Interviewer: The target is a DUF2750 domain-containing protein from Bacteroidales: MKLTDKEIESVIRLDPGKRFEYAIKRIADNESLYSAKFPKGDYAIIPCNNTYLFPIWSACQYCERCIDVSTMQCVEISLDQFVDEIIDLISSNGWELAVFPLSNGDYGKITTLSEFCESLKSALEDYQ

The starting design is a 63-residue minibinder: MARRRERWVPVEVRLEEGNVFHALVQRPAGDGDDPLTEAELEAIQREETAEYNAYVAERRAAR

A model of the two together, with the target as the first chain:
């Protein structure tokens, strides 16, 4: 489903905590999340202080406003794929998550993998 | 047309075993919109590669 420019602009203006709440609900409802990949197949990672962040969005239209689509591609990750593959990728590298970052210096909400998974589990239970 | 004043710069990070991935380095707004030179990009890539390999080494030492 295509988001309108009006919705996109209103969501992007939310503070990081509210964008996180929005993203978690959308991810739980759609049972998918989005990140960015390079042509070689590696996921884009954001250095931040002494850690590295795996970026997550709730829709490609948000991701595509942050990345250079001529060099990177937004990819959909089903929650099944997240559990089967992405959790291990993040965990084995010691990365954290940037949930709904903007490329302007706003990293969104930075969470550990455990915190993200607990929030998502709680949101999924609300949808039954 | 949607030019941003601050954006991520994708750089290649080369691991010691030869694997490669990419990082999105935050570039500050207000320093200009000019594209990076090849030399500037290579310097950022070298720095990020060094930082990431140090991170890996620290994680390995802590285990």
């Amino acid at each position: 489903m295509k988001l309108t420019d009006k919705e996109i602009e209103s969501v992007i203006r939310l503070d990081p905590g509210k964008r996180f709440e929005y993203a978690i609900k959308r991810i739980a409802d759609n049972e998918s999340l989005y990140s960015a990949k390079f042509p070689k197949g590696d996921y884009a990672i954001i250095p931040c202080n002494n850690t590295y962040l795996f970026p997550i969005w709730s829709a490609c239209q948000y991701c595509e406003r942050c990345i250079d689509v001529s060099t990177m591609q937004c990819v959909e990750i089903s929650l099944d794929q997240f559990v089967d593959e992405i959790i291990d990728l993040i965990s084995s590298n010691g990365w954290e998550l940037a949930v709904f970052p903007l490329s302007n210096g706003d990293y969104g909400k930075i969470t550990t993998l455990s915190e993200f998974c607990e929030s998502l589990k709680s949101a999924l239970e609300d949808y039954q | 047309m949607a030019r941003r004043r601050e954006r991520w710069v994708p750089v290649e990070v080369r691991l010691e075993e030869g694997n490669v991935f990419h990082a999105l380095v935050q570039r500050p707004a207000g320093d200009g919109d000019d594209p990076l030179t090849e030399a500037e990009l290579e310097a950022i890539q070298r720095e990020e590669t060094a930082e990431y390999n140090a991170y890996v080494a620290e994680r390995r030492a802590a285990r």

Where do they meet?

Designer: The binder's second strand pairs with the backbone of target I45. W8, on its first strand, lies among target I46, C66 and P101, while its helix covers target Y52 and W95. All structures and outcomes here are computed predictions, with nothing measured experimentally.

Interviewer: Each step modifies the parent, the best design so far. What do the substitutions E6Q and L24N do?

Designer: They are predicted to be very harmful. On the second strand, L24 rests against target A44, I46 and M72. Asparagine keeps the backbone pairing but packs only against M72, suggesting a poor match for this nonpolar patch. In the binder's loop, Q6 meets target G105.

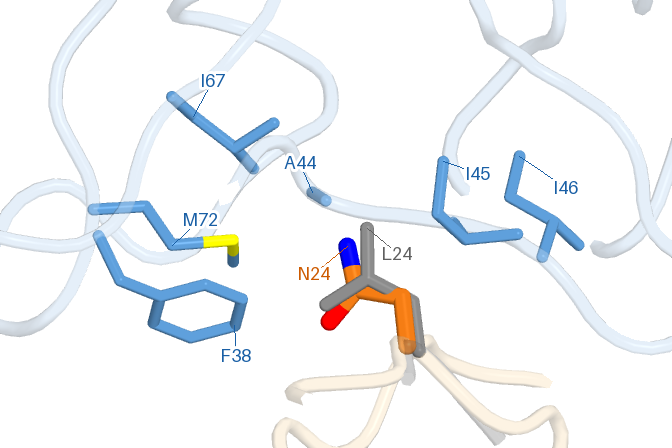
L24N near target A44, I46 and M72, with the old side chain gray, the new one orange and target residues blue. Only one of the repeated predictions is pictured each time, with dashes for its possible hydrogen bonds; the text follows the consensus of the predictions, so the two can differ.

Interviewer: What about F21W with E51L?

Designer: That pair is inferior by the score. The larger ring at strand position 21 trades target I45 for W95, while helix position 51 only grazes target Y52 either way. Losing the I45 contact may be the cost.

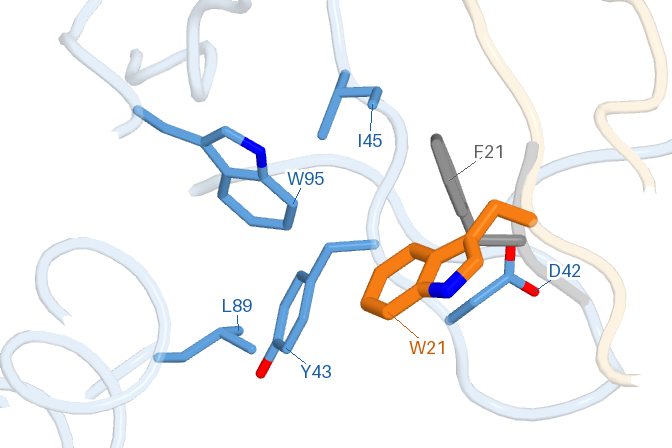
F21W beside target D42, I45 and W95.

Interviewer: And W8F with Y55N?

Designer: It is far inferior by the score, and the binder cannot be placed reliably. W8 offered a broad packing surface, and helix residue Y55 reached the backbone of target N93 and G94. Shrinking either could be responsible.

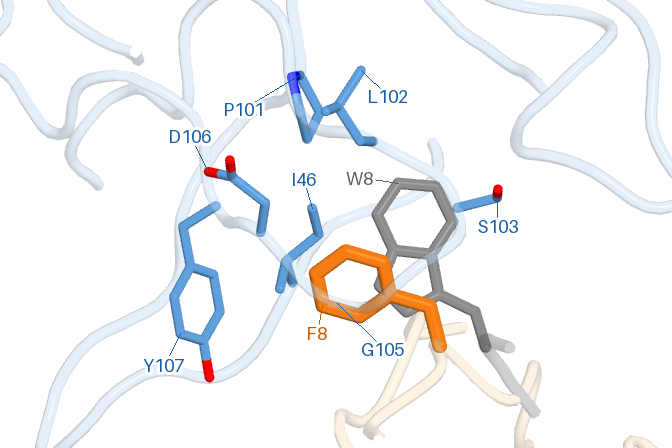
W8F among target I46, P101, L102 and Y107.

Interviewer: How do H22N and Y55L fare?

Designer: They are predicted to be very harmful, again leaving no dependable pose. Strand residue H22 lay against target F38 and hydrogen-bonded to target D42. Asparagine lacks its ring, and leucine lacks the hydroxyl of Y55, so either loss might matter.

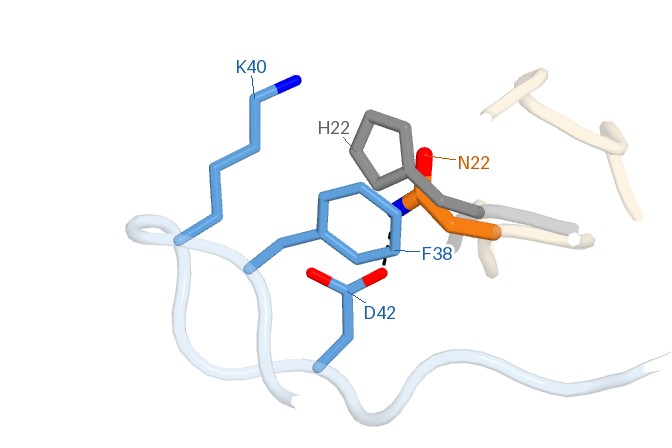
H22N beside target F38, K40 and D42.

Interviewer: What happens with L24E and R59G?

Designer: By the score, this step is far inferior. Its placement is uncertain, so contacts cannot explain it. Glutamate would bring charge to a nonpolar patch, and glycine could loosen the binder's helix.

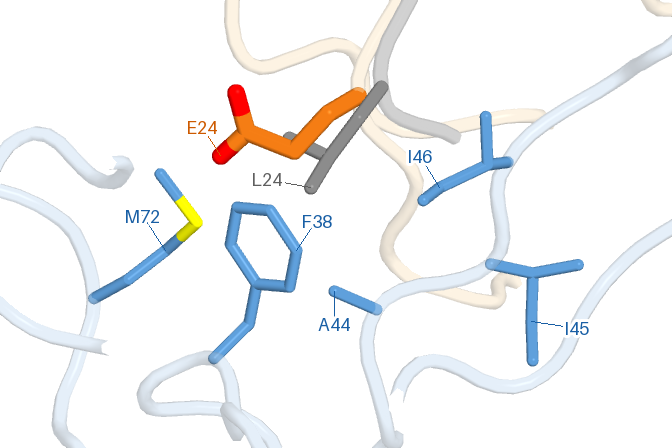
L24E laid onto the parent's pose, near target A44, I46 and M72.

Interviewer: And E51R with E58R?

Designer: These are predicted to be helpful, and both enter the new parent. The helix glutamates made little or no contact, whereas R51 and R58 hydrogen-bond to the backbone of target N49 and N50, respectively. Arginine's reach and hydrogen-bond donors probably suit that stretch. Binder E48 also gains contacts, though H22 loses its backbone bond to target I45.

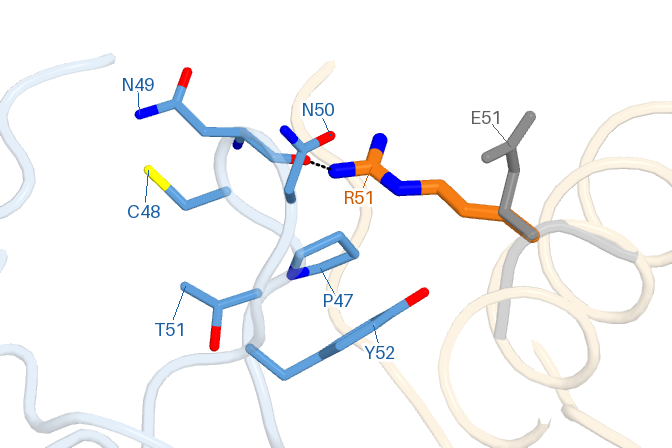
E51R near target N49, N50 and Y52.

Interviewer: What comes of E6S and A23M?

Designer: The result is superior by the score and becomes the parent. On the second strand, A23 touched only target P47; flexible, nonpolar methionine also reaches target I45 and Y52. Position 6 moves from target N104 to a hydrogen bond with the target's C66 backbone, and binder R7 pairs with target S103. Either substitution could supply the gain.

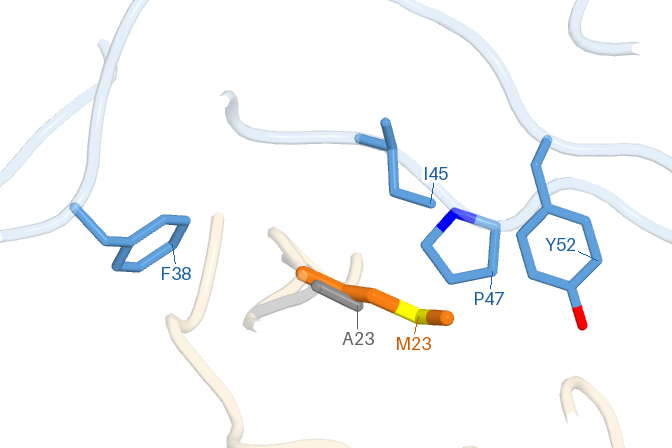
A23M among target I45, P47 and Y52.

Interviewer: How about W8Y and M23Y?

Designer: The prediction is that they are very harmful. Y8 holds no stable contact where tryptophan packed broadly, and Y23 leaves methionine's patch, merely brushing target F38. Being aromatic is apparently not enough.

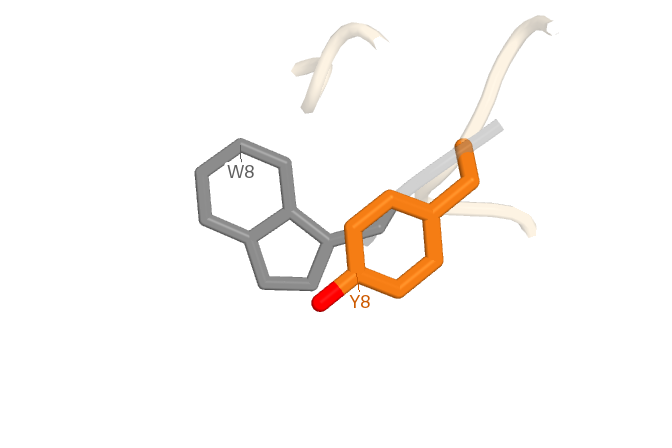
W8Y, with the parent laid onto the new pose and no target residue near enough to draw.

Interviewer: And W8Q with L24M?

Designer: That design is far inferior by the score. M24 still finds nonpolar partners in target I46, I67 and M72, but Q8 offers only a hydrogen bond to the backbone of target C66. Losing tryptophan's packing seems the likelier cause.

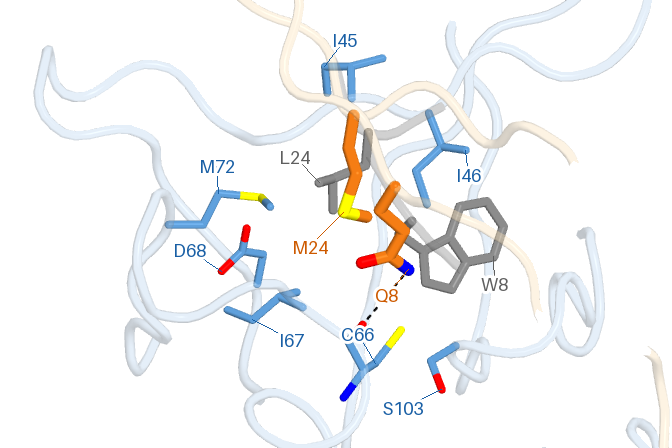
L24M and W8Q near target I46, C66, I67 and M72.

Interviewer: What do R5N and R7S do?

Designer: They are predicted to be harmless, with no gain, so the parent stays. Loop position 5 hardly engages the target, and S7 keeps the backbone pairing with target S103. That bond needs no particular side chain, which may explain the tolerance.

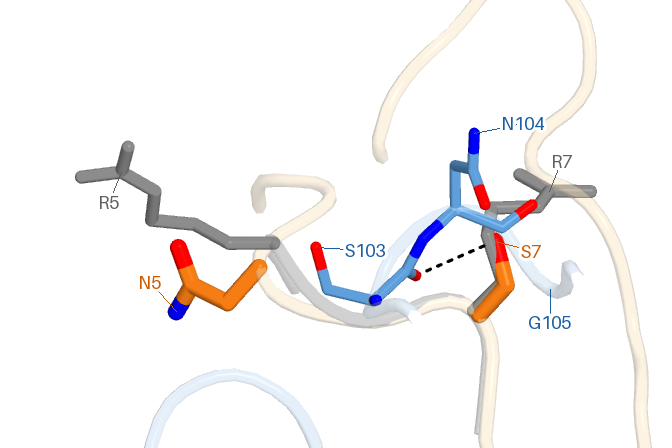
R7S and R5N beside target S103, N104 and G105.

Interviewer: What about M23G and G30D?

Designer: This step is predicted to be very harmful. Glycine gives up the packing against target I45, P47 and Y52, and generally destabilizes strands. Loop position 30 has no lasting contact before or after, so suspicion falls on M23G.

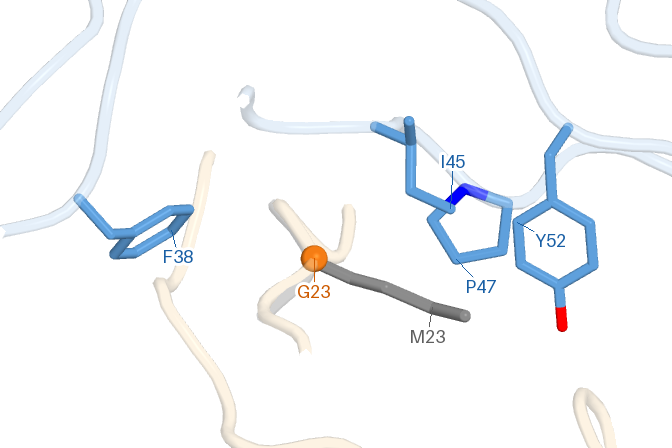
M23G near target I45, P47 and Y52.

Interviewer: And M23Y with R59E?

Designer: Together they are far inferior by the score. Y23 keeps methionine's partners this time, but E59 loses arginine's hydrogen bonds to the backbone of target S92 and N93. Glutamate cannot donate to backbone carbonyls. The rigid ring may also disturb the fit, since binder Y52 loses its bond to target W95.

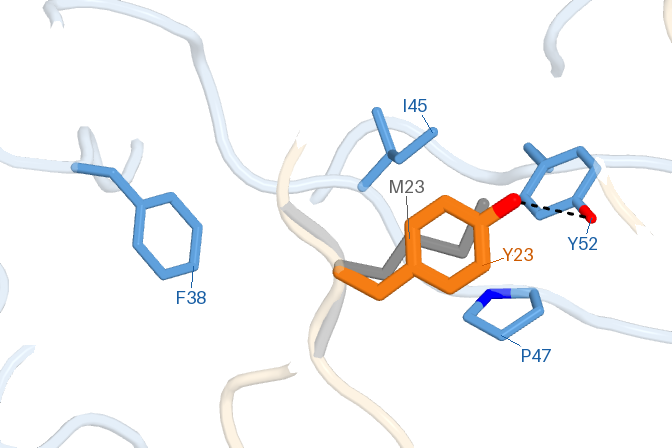
M23Y among target I45, P47 and Y52.

Interviewer: How do L24F and Y55R compare with the parent?

Designer: They are far inferior by the score, which the contacts hardly explain. F24 still lies against target A44 and M72, and R55 keeps tyrosine's partners, although R59 loses a hydrogen bond. Bulk at 24 or charge at 55 might be responsible.

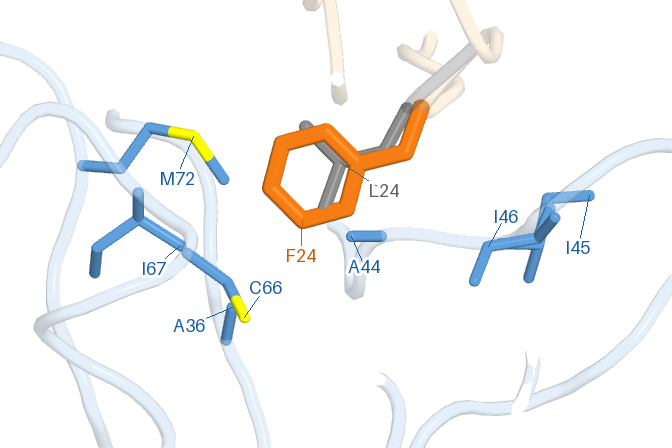
L24F beside target A44, I67 and M72.

Interviewer: What follows from L24D and R59Y?

Designer: They are predicted to be very harmful. Aspartate keeps the strand pairing but loses target F38 and A44, and burying its charge is probably costly. Y59 finds a hydrogen bond to the backbone of target S91, while binder S6 and R7 lose their bonds to the target's backbone.

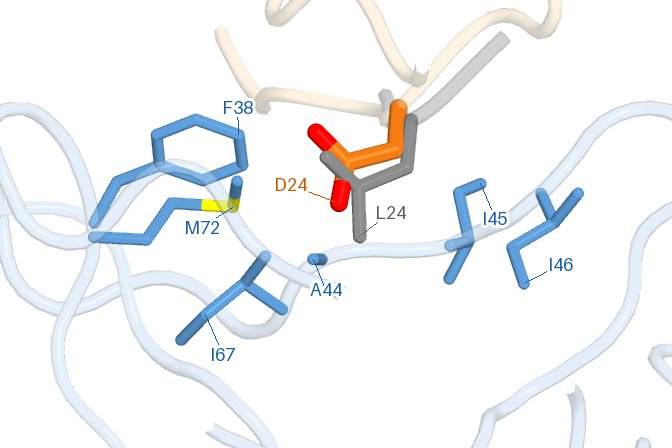
L24D near target F38, A44 and M72.

Interviewer: And V20I with Y52D?

Designer: The score makes that pair far inferior. Binder Y52 lay against the target's own Y52 and hydrogen-bonded to target W95, and the short aspartate sustains neither contact. Strand position 20 only skims target K40 either way, so the missing tyrosine is the likelier cause.

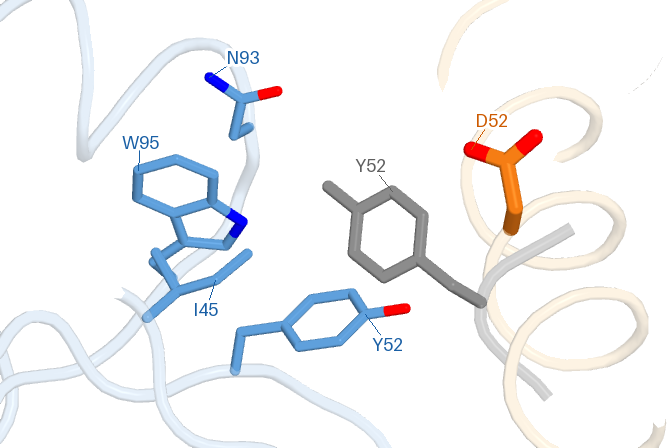
Binder Y52D near target I45, Y52 and W95.

Interviewer: What about F21W with Q26E?

Designer: This is predicted to be harmful. W21 keeps target D42 and I45 and adds target W95 and Y43, while E26 exchanges a hydrogen bond to the target's G105 backbone for one to Y107. Losing I45 therefore cannot explain both F21W results. Extra contacts guarantee nothing, though neither step isolates tryptophan.

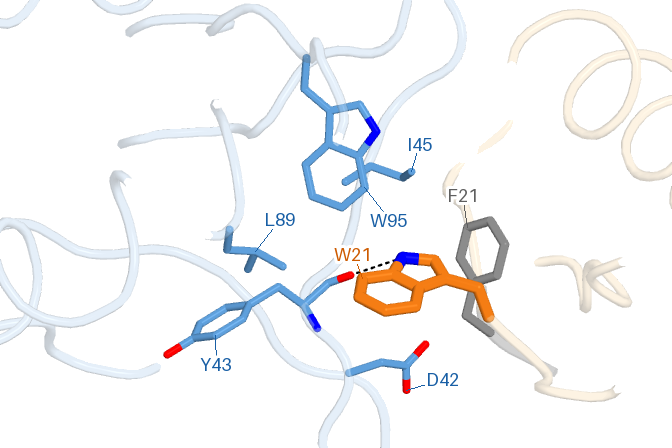
F21W among target D42, Y43, I45 and W95.

Interviewer: How do F21L and L24I fare?

Designer: They are level with the parent by the score and are not kept. L21 still touches target I45, and I24 covers target A44, I46 and M72 with the strand pairing intact. Moderately sized nonpolar side chains seem sufficient at both positions.

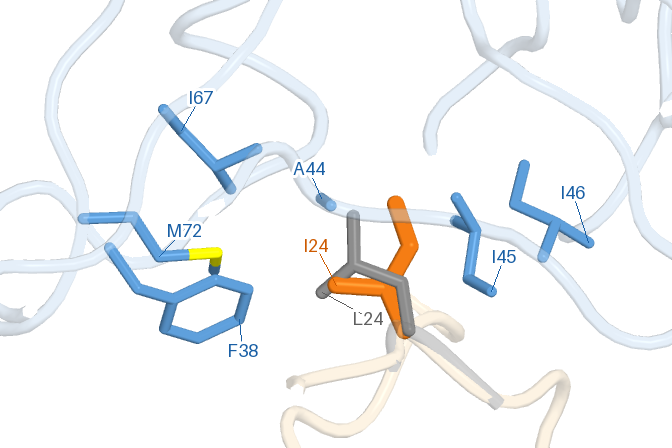
L24I beside target A44, I46 and M72.

Interviewer: And Y55H with R59L?

Designer: These are predicted to be harmless, but the parent stays. Histidine preserves a ring against target Y52 and a hydrogen bond to the backbone of target N93. L59 loses arginine's hydrogen bonds, so those appear dispensable here, perhaps because binder R63 now reaches target S92.

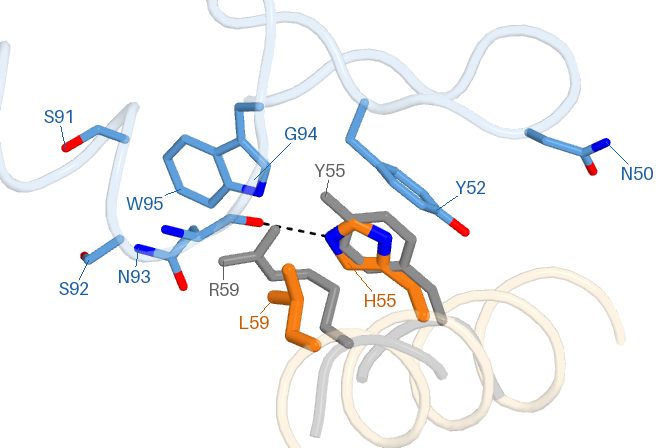
Y55H and R59L near target Y52, S92, N93 and G94.

Interviewer: What do L24Q and R59Y give?

Designer: A design far inferior by the score. Glutamine loses target F38 and A44, while Y59 makes ample contact from target S91 to G94. Polarity at 24 again looks unsuitable, although both steps containing R59Y also lose bonds from binder S6 and R7, so tyrosine may contribute.

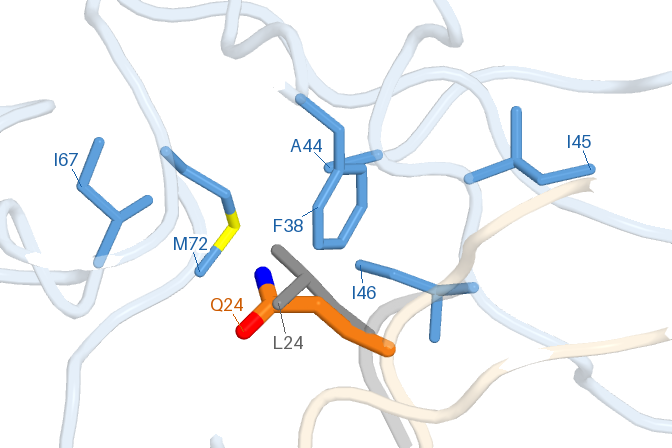
L24Q near target F38, A44 and M72.

Interviewer: Which design is best overall?

Designer: The one carrying E6S, A23M, E51R and E58R, far superior to the start by the score: MARRRSRWVPVEVRLEEGNVFHMLVQRPAGDGDDPLTEAELEAIQREETARYNAYVARRRAAR

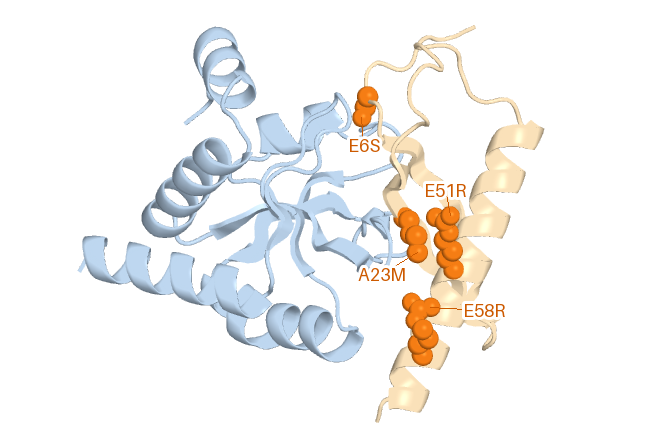
The final complex, with the target pale blue, the binder pale orange and side chains that differ from the start as orange spheres.

Interviewer: So what does this target want from a binder?

Designer: The predictions favor a strand paired with target I45 and lined with nonpolar side chains: phenylalanine or leucine at 21, methionine at 23, and leucine or isoleucine at 24. They favor keeping H22 against target F38 and D42, and W8 across target I46, C66 and P101. On the helix, they prefer tyrosine at 52 and a hydrogen-bonding ring, tyrosine or histidine, at 55.

Serine at 6 is favored alongside M23, and arginines at 51 and 58 as a pair, although their hydrogen bonds do not persist in the confidently modelled final interface. Positions 5 and 7 look tolerant, and 59 accepts leucine alongside H55.

Because substitutions come in pairs, single-position lessons remain inferences. With that caution, the predictions argue against shrinking W8 or binder Y52, enlarging F21, putting glycine or tyrosine at 23, and, most consistently, placing a polar or charged side chain at 24.